User: This site on a bacterial PIN domain-containing protein mixes exposed nonpolar side chains with charged ones. How can a small binder cover the greasy parts while satisfying the polar groups beside them?

Target: MRILLDTHAFLWALMEPGQLSSRALGLLEDDSTEIMVSAASAWEIATKSRLGKLPGAKRVVADYPAALHGLGAMQLSITTEHALKAGMWPADHRDPFDRMLAAQSDWEKLPLVSCDPAMEQFDIEVIW

Starting minibinder: SIESKLARGAHDRIARGLREGKPSSEISPIDLIALEGWKRAGLFPARRASRVLAALRRLKERE

In silico complex, binder last:
């Protein structure tokens, strides 16, 4: 099974796994799960770290490959098709990072691991 | 008590670095943060985590 982590799920898996649901934790611990983390999450983490909104995130930015390696995760690049879909999606949600994650989830057929109820607006498979 | 494989990976990488005599600058701070978080969540044996974390702290104090 291939899954996409939202940014909070990624950071919690790295630093505060007690915040994960039992279902999310089970997926991360299953050897058959392919874990994807979007470049949109790298952009969000870097942005919020620079703005002082994510204490401890600077270590993730400073050695992002080690963060991915620690979870056995693969980076999902952003394509033009992802970007056009994120921008054109008719949902009312305005957060560009969340719109990008939803677009990639839909385009690549990757269930999104997220506890954010706003993700339900995007008509995608959300796991939590 | 269930032991997370992710926590074990972080623990084993730190322990290996200490055993191999690596300076603390070559031991990933991501693994340190992860091990502390998994210990706090009750998903890794606290005595094993604390032993490795204490050894790493002692190394940093000597440097």
């Amino acid at each position: 099974m291939r899954i996409l982590l939202d940014t909070h799920a990624f950071l919690w898996a790295l630093m505060e796994p007690g915040q994960l649901s039992s279902r999310a934790l089970g997926l991360l611990e299953d050897d058959s799960t392919e874990i994807m983390v979007s470049a949109a999450s790298a952009w969000e983490i870097a942005t919020k770290s620079r703005l002082g909104k994510l204490p401890g995130a600077k270590r993730v930015v400073a050695d992002y490959p080690a963060a991915l390696h620690g979870l056995g995760a693969m980076q999902l690049s952003i394509t033009t098709e992802h970007a056009l879909k994120a921008g054109m999606w008719p949902a009312d949600h305005r957060d560009p990072f969340d719109r990008m994650l939803a677009a990639q989830s839909d385009w690549e057929k990757l269930p999104l691991v997220s506890c954010d109820p706003a993700m339900e607006q995007f008509d995608i498979e959300v796991i939590w | 008590s269930i032991e997370s494989k992710l926590a074990r990976g972080a623990h084993d990488r730190i322990a290996r670095g200490l055993r191999e005599g690596k300076p603390s600058s070559e031991i990933s701070p991501i693994d340190l943060i992860a091990l502390e978080g998994w210990k706090r969540a009750g998903l890794f044996p606290a005595r094993r985590a604390s032993r490795v974390l204490a050894a790493l702290r002692r190394l940093k104090e000597r440097e």

Advisor: It begins with its first helix near target E29, D31 and L71, and its second across target M15, P17, L25 and R59. All structures and binding outcomes here are computed predictions, not measurements. Each binder mutant is built on and compared with the reference, the best design so far.

User: Binder L6, in the first helix, rests on target L71. Would L6F lose grip?

Advisor: No, its predicted grip tightens greatly. F6 keeps target L71 and adds L28 and E29, so the broader ring probably covers surface that leucine leaves open. L6F joins the reference.

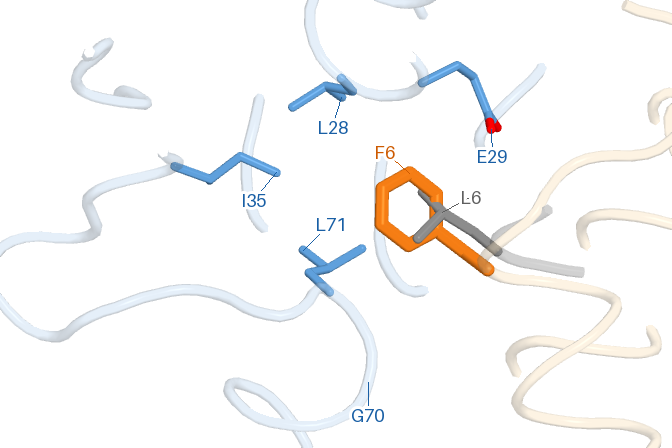
L6F beside target L28, E29 and L71, with the old side chain gray, the new one orange and target residues blue. In every panel, a dashed line is a polar contact in that particular model; only those that persist from model to model count as bonds in the text.

User: Binder K5 lies against target E29, hydrogen-bonds to it through the backbone and forms a salt bridge with target D31. True or false: K5N favors binding.

Advisor: False; it is predicted to disfavor binding strongly. N5 hydrogen-bonds to target D31, but the salt bridge goes, and binder positions 4 to 6 all lose target E29. Gains along the second helix apparently cannot replace lysine's charge and reach.

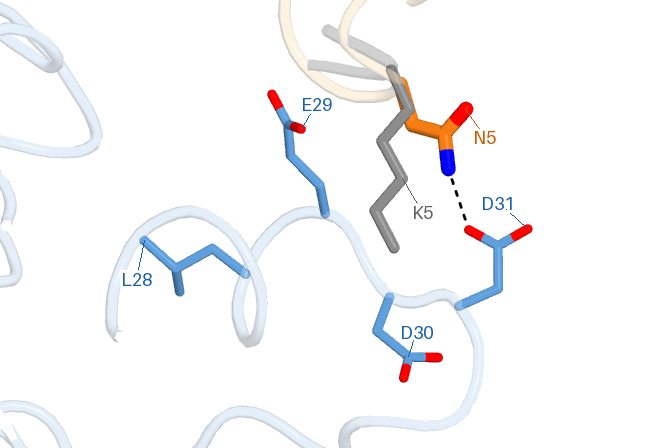
K5N near target E29 and D31.

User: Further along the first helix, R13 leans on target H69. So if I introduce R13Y, does binding go down?

Advisor: Yes, predicted binding drops sharply. Y13 finds no stable contact, perhaps because a rigid ring cannot follow arginine's flexible path.

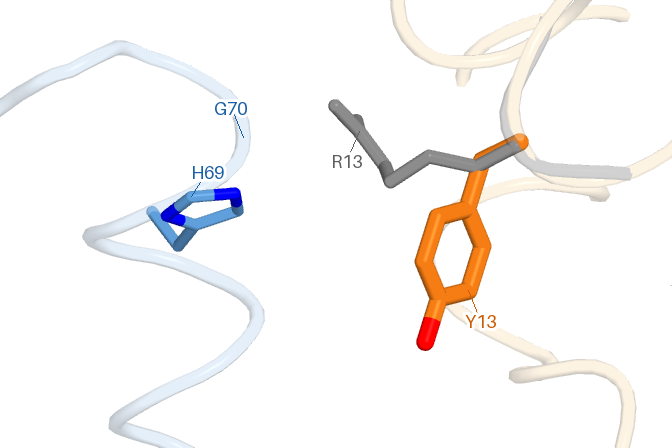
R13Y near target H69 and G70.

User: Binder F6 touches target L28, E29 and L71. With F6N, is binding tightened or loosened?

Advisor: Much loosened, the prediction says. The mutant cannot be placed reliably, so its contacts are unknown, but a small amide probably suits those leucines poorly.

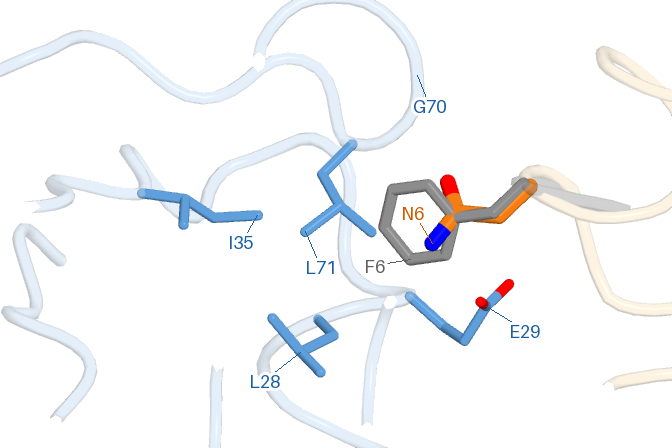
F6N amid target L28, E29 and L71.

User: Back at binder R13, against target H69, would R13L lose grip?

Advisor: Yes, its modelled grip loosens greatly, with no dependable bound structure to inspect. Since tyrosine also suffers, arginine's length or charge may matter.

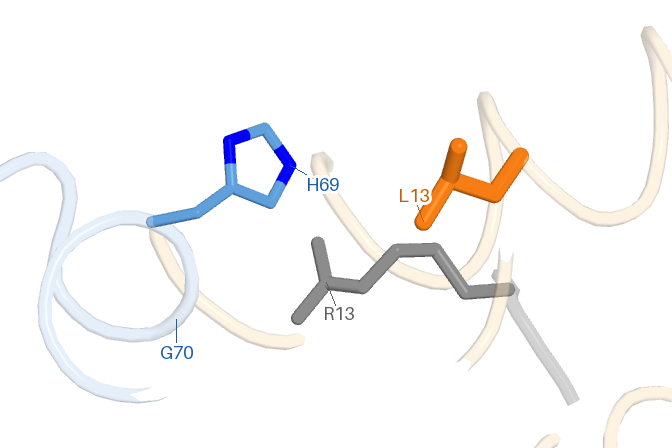
R13L beside target H69 and G70.

User: S28, in a binder loop, only grazes target D63 and A66. True or false: S28V favors binding.

Advisor: False; computed binding is far weaker. V28 holds no steady contact, while binder I30 gains target A67, which hardly explains the loss. Serine may help cap the start of the second helix, as valine cannot.

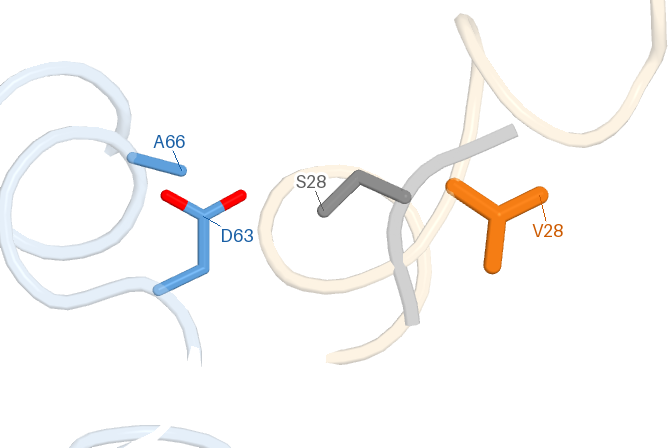
S28V near target D63 and A66.

User: Binder W38, in the second helix, covers target P17 and L25. If I introduce W38Q, does binding go down?

Advisor: Yes, it is expected to drop. Q38 keeps target P17 but loses L25, although binder L43 now reaches that proline too. This patch seems to prefer an aromatic face.

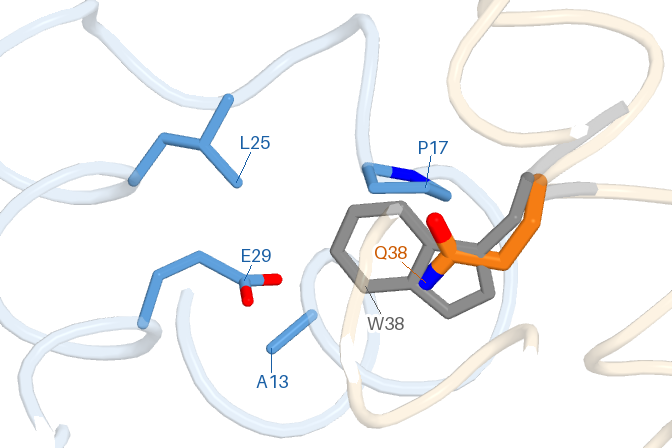
W38Q beside target A13, P17 and L25.

User: Next door, binder G37 just brushes target M15 and P17. Does G37Y tighten or loosen binding?

Advisor: It loosens predicted binding severely, and no trustworthy arrangement emerges. A large ring may crowd the helix where it passes close to the target.

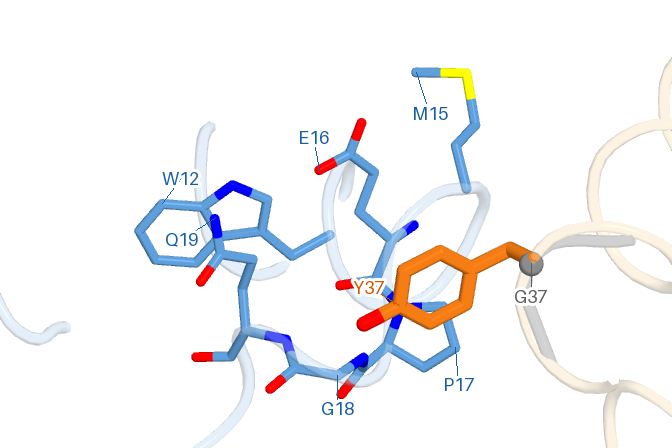
G37Y laid onto the reference's pose, near target M15, E16 and P17.

User: Would the more flexible G37M, at that same light contact with target M15 and P17, lose grip?

Advisor: Yes, the computed grip is far looser, again without a reliable placement. Flexibility apparently does not make up for bulk. The reference still carries only L6F.

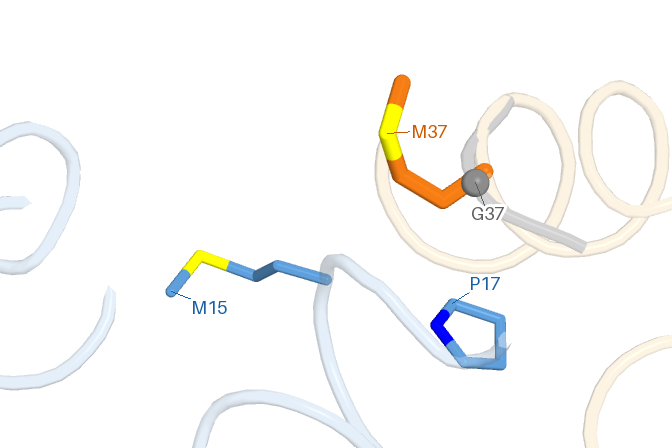
G37M beside target M15 and P17.

User: Binder A34, also in the second helix, scarcely reaches target L14. True or false: A34I favors binding.

Advisor: True, as modelled. I34 settles against target L14 and G70, probably filling a nonpolar gap. Binder I30 also gains target A67, and binder W38 now touches target A13 and hydrogen-bonds to its backbone. A34I is carried forward.

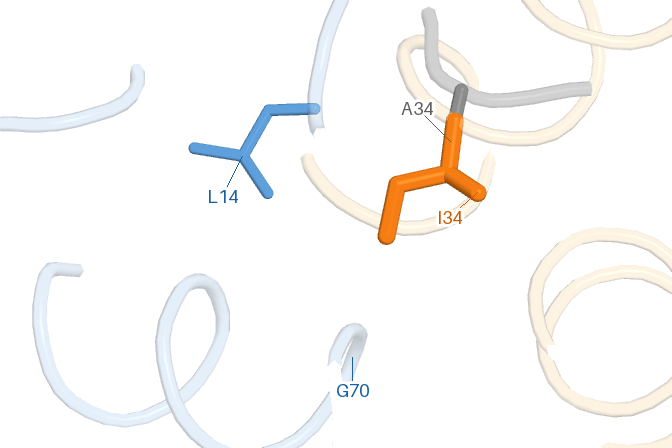
A34I beside target L14 and G70.

User: In this reference, binder F6 contacts target L28, E29, I35 and L71. If I go back with F6L, does binding go down?

Advisor: Yes, predicted binding falls. L6 makes a backbone hydrogen bond to target E29 but nestles only against L71, and binder K5 loses a hydrogen bond to the backbone of target L28. Being nonpolar seems insufficient without the ring's breadth.

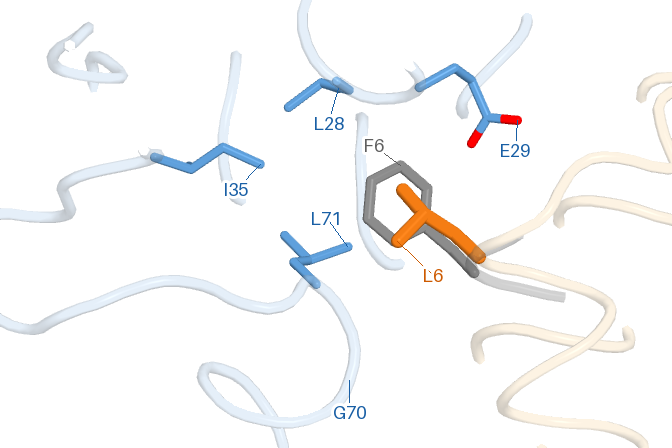
F6L amid target L28, E29, I35 and L71.

User: And with F6Y, where the ring meets those same target residues, is binding tightened or loosened?

Advisor: Seemingly neither, in the prediction. Y6 keeps target L28 and L71 and hydrogen-bonds to the L28 backbone, perhaps offsetting its lost packing against E29 and I35. The reference keeps F6.

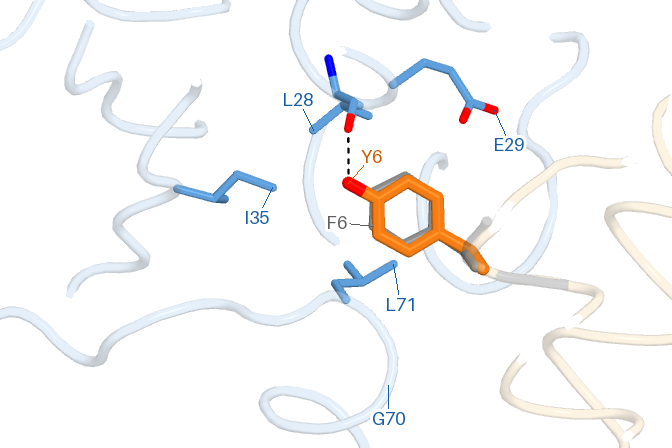
F6Y amid target L28, E29, I35 and L71.

User: Binder loop residue L43 lies over target P17 and L25. Would L43G lose grip?

Advisor: No, its modelled grip stays about the same. G43 has no lasting contact, suggesting that leucine's contacts contribute little. The change is not kept.

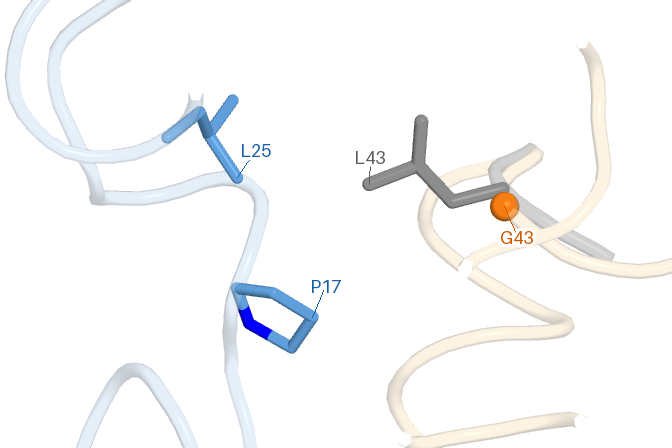
L43G near target P17 and L25.

User: Binder W38 now touches target A13, P17 and L25 and hydrogen-bonds to the A13 backbone. True or false: W38Y favors binding.

Advisor: True, by prediction. Y38 retains the hydrogen bond and the contacts with target A13 and P17, while giving up L25. Contacts alone don't explain the gain; the smaller ring may position its donor more comfortably. W38Y enters the reference.

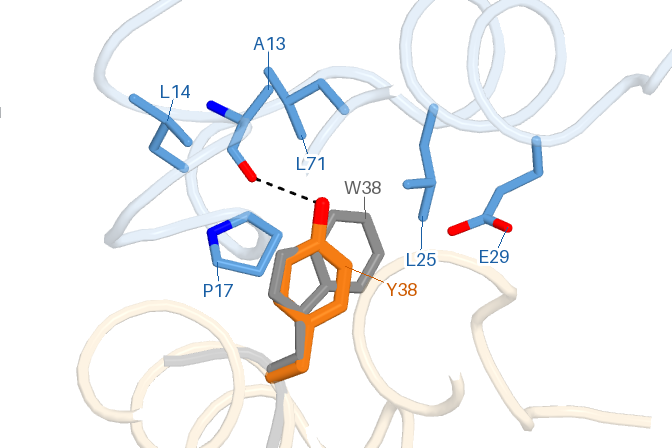
W38Y beside target A13, P17 and L25.

User: Binder F6 still sits among target L28, E29, I35 and L71. If I introduce F6D, does binding go down?

Advisor: Yes, computed binding drops steeply. D6 packs only against target L71 and brings a negative charge close to target E29. Repulsion likely compounds the loss of the ring.

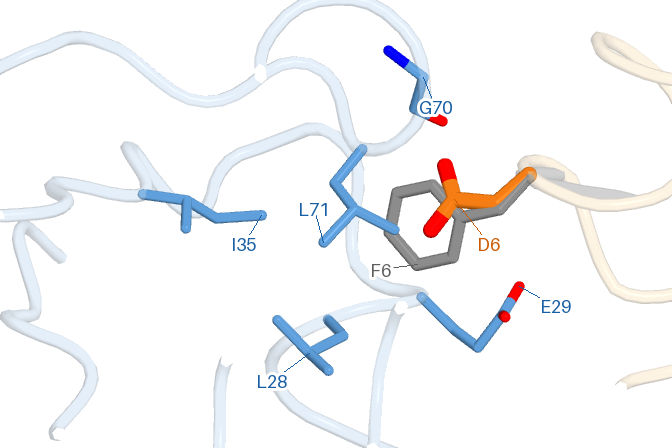
F6D amid target L28, E29, I35 and L71.

User: Binder G37 still skims target M15 and P17. With G37A, is binding tightened or loosened?

Advisor: Neither appreciably, as predicted. A37 rests on target M15, so a methyl group seems to fit without adding much. G37 stays.

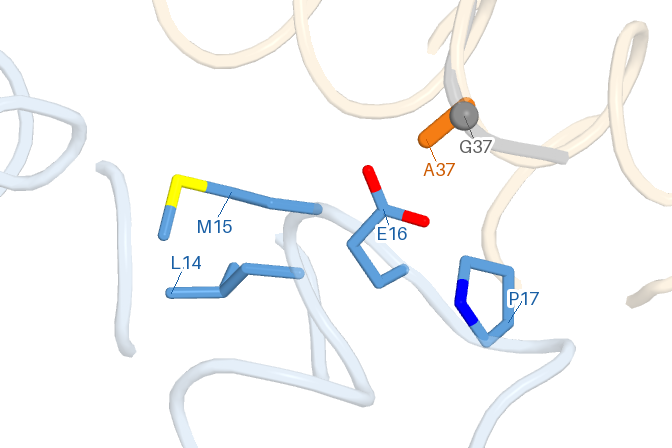
G37A near target M15 and P17.

User: With I34 and Y38 now in the binder, would G37Y, at that glancing contact with target M15 and P17, lose grip?

Advisor: Yes, its expected grip loosens. Y37 does lie against target M15 here, but binder R40 loses its hydrogen bond to that residue's backbone. The ring probably nudges the helix away.

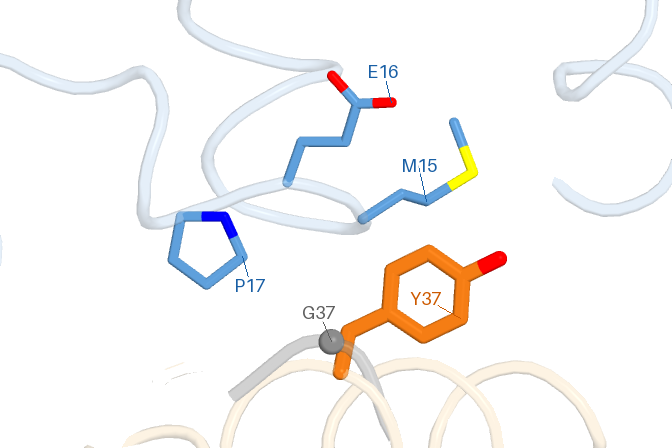
G37Y beside target M15, E16 and P17.

User: Which design comes out best overall?

Advisor: The one carrying L6F, A34I and W38Y. It is predicted to bind far better than the start, with a confidently modelled interface.

Final minibinder: SIESKFARGAHDRIARGLREGKPSSEISPIDLIILEGYKRAGLFPARRASRVLAALRRLKERE

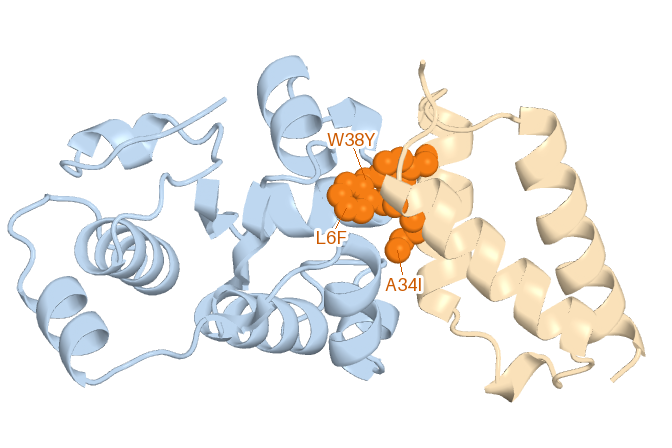
The whole final complex, target pale blue and binder pale orange, with the side chains from L6F, A34I and W38Y as orange spheres.

User: So what does this target want from a binder?

Advisor: The predictions favor an aromatic ring at binder position 6, phenylalanine or tyrosine, against target L28 and L71. They favor isoleucine over alanine at 34, against target L14 and G70. At 38 they prefer a ring that can donate a hydrogen bond to the backbone of target A13, with tyrosine ahead of tryptophan.

Around these, they favor keeping binder K5 for target E29 and D31, binder R13 for target H69, and serine over valine at binder position 28. Binder I30 and I33 pack around target R59, and binder S4 and R40 supply hydrogen bonds, though no mutant tests these directly. Binder L43 appears dispensable.

They argue against leucine, asparagine or aspartate at binder position 6, glutamine at 38, and bulk at 37, where glycine or alanine suits the close approach to target M15.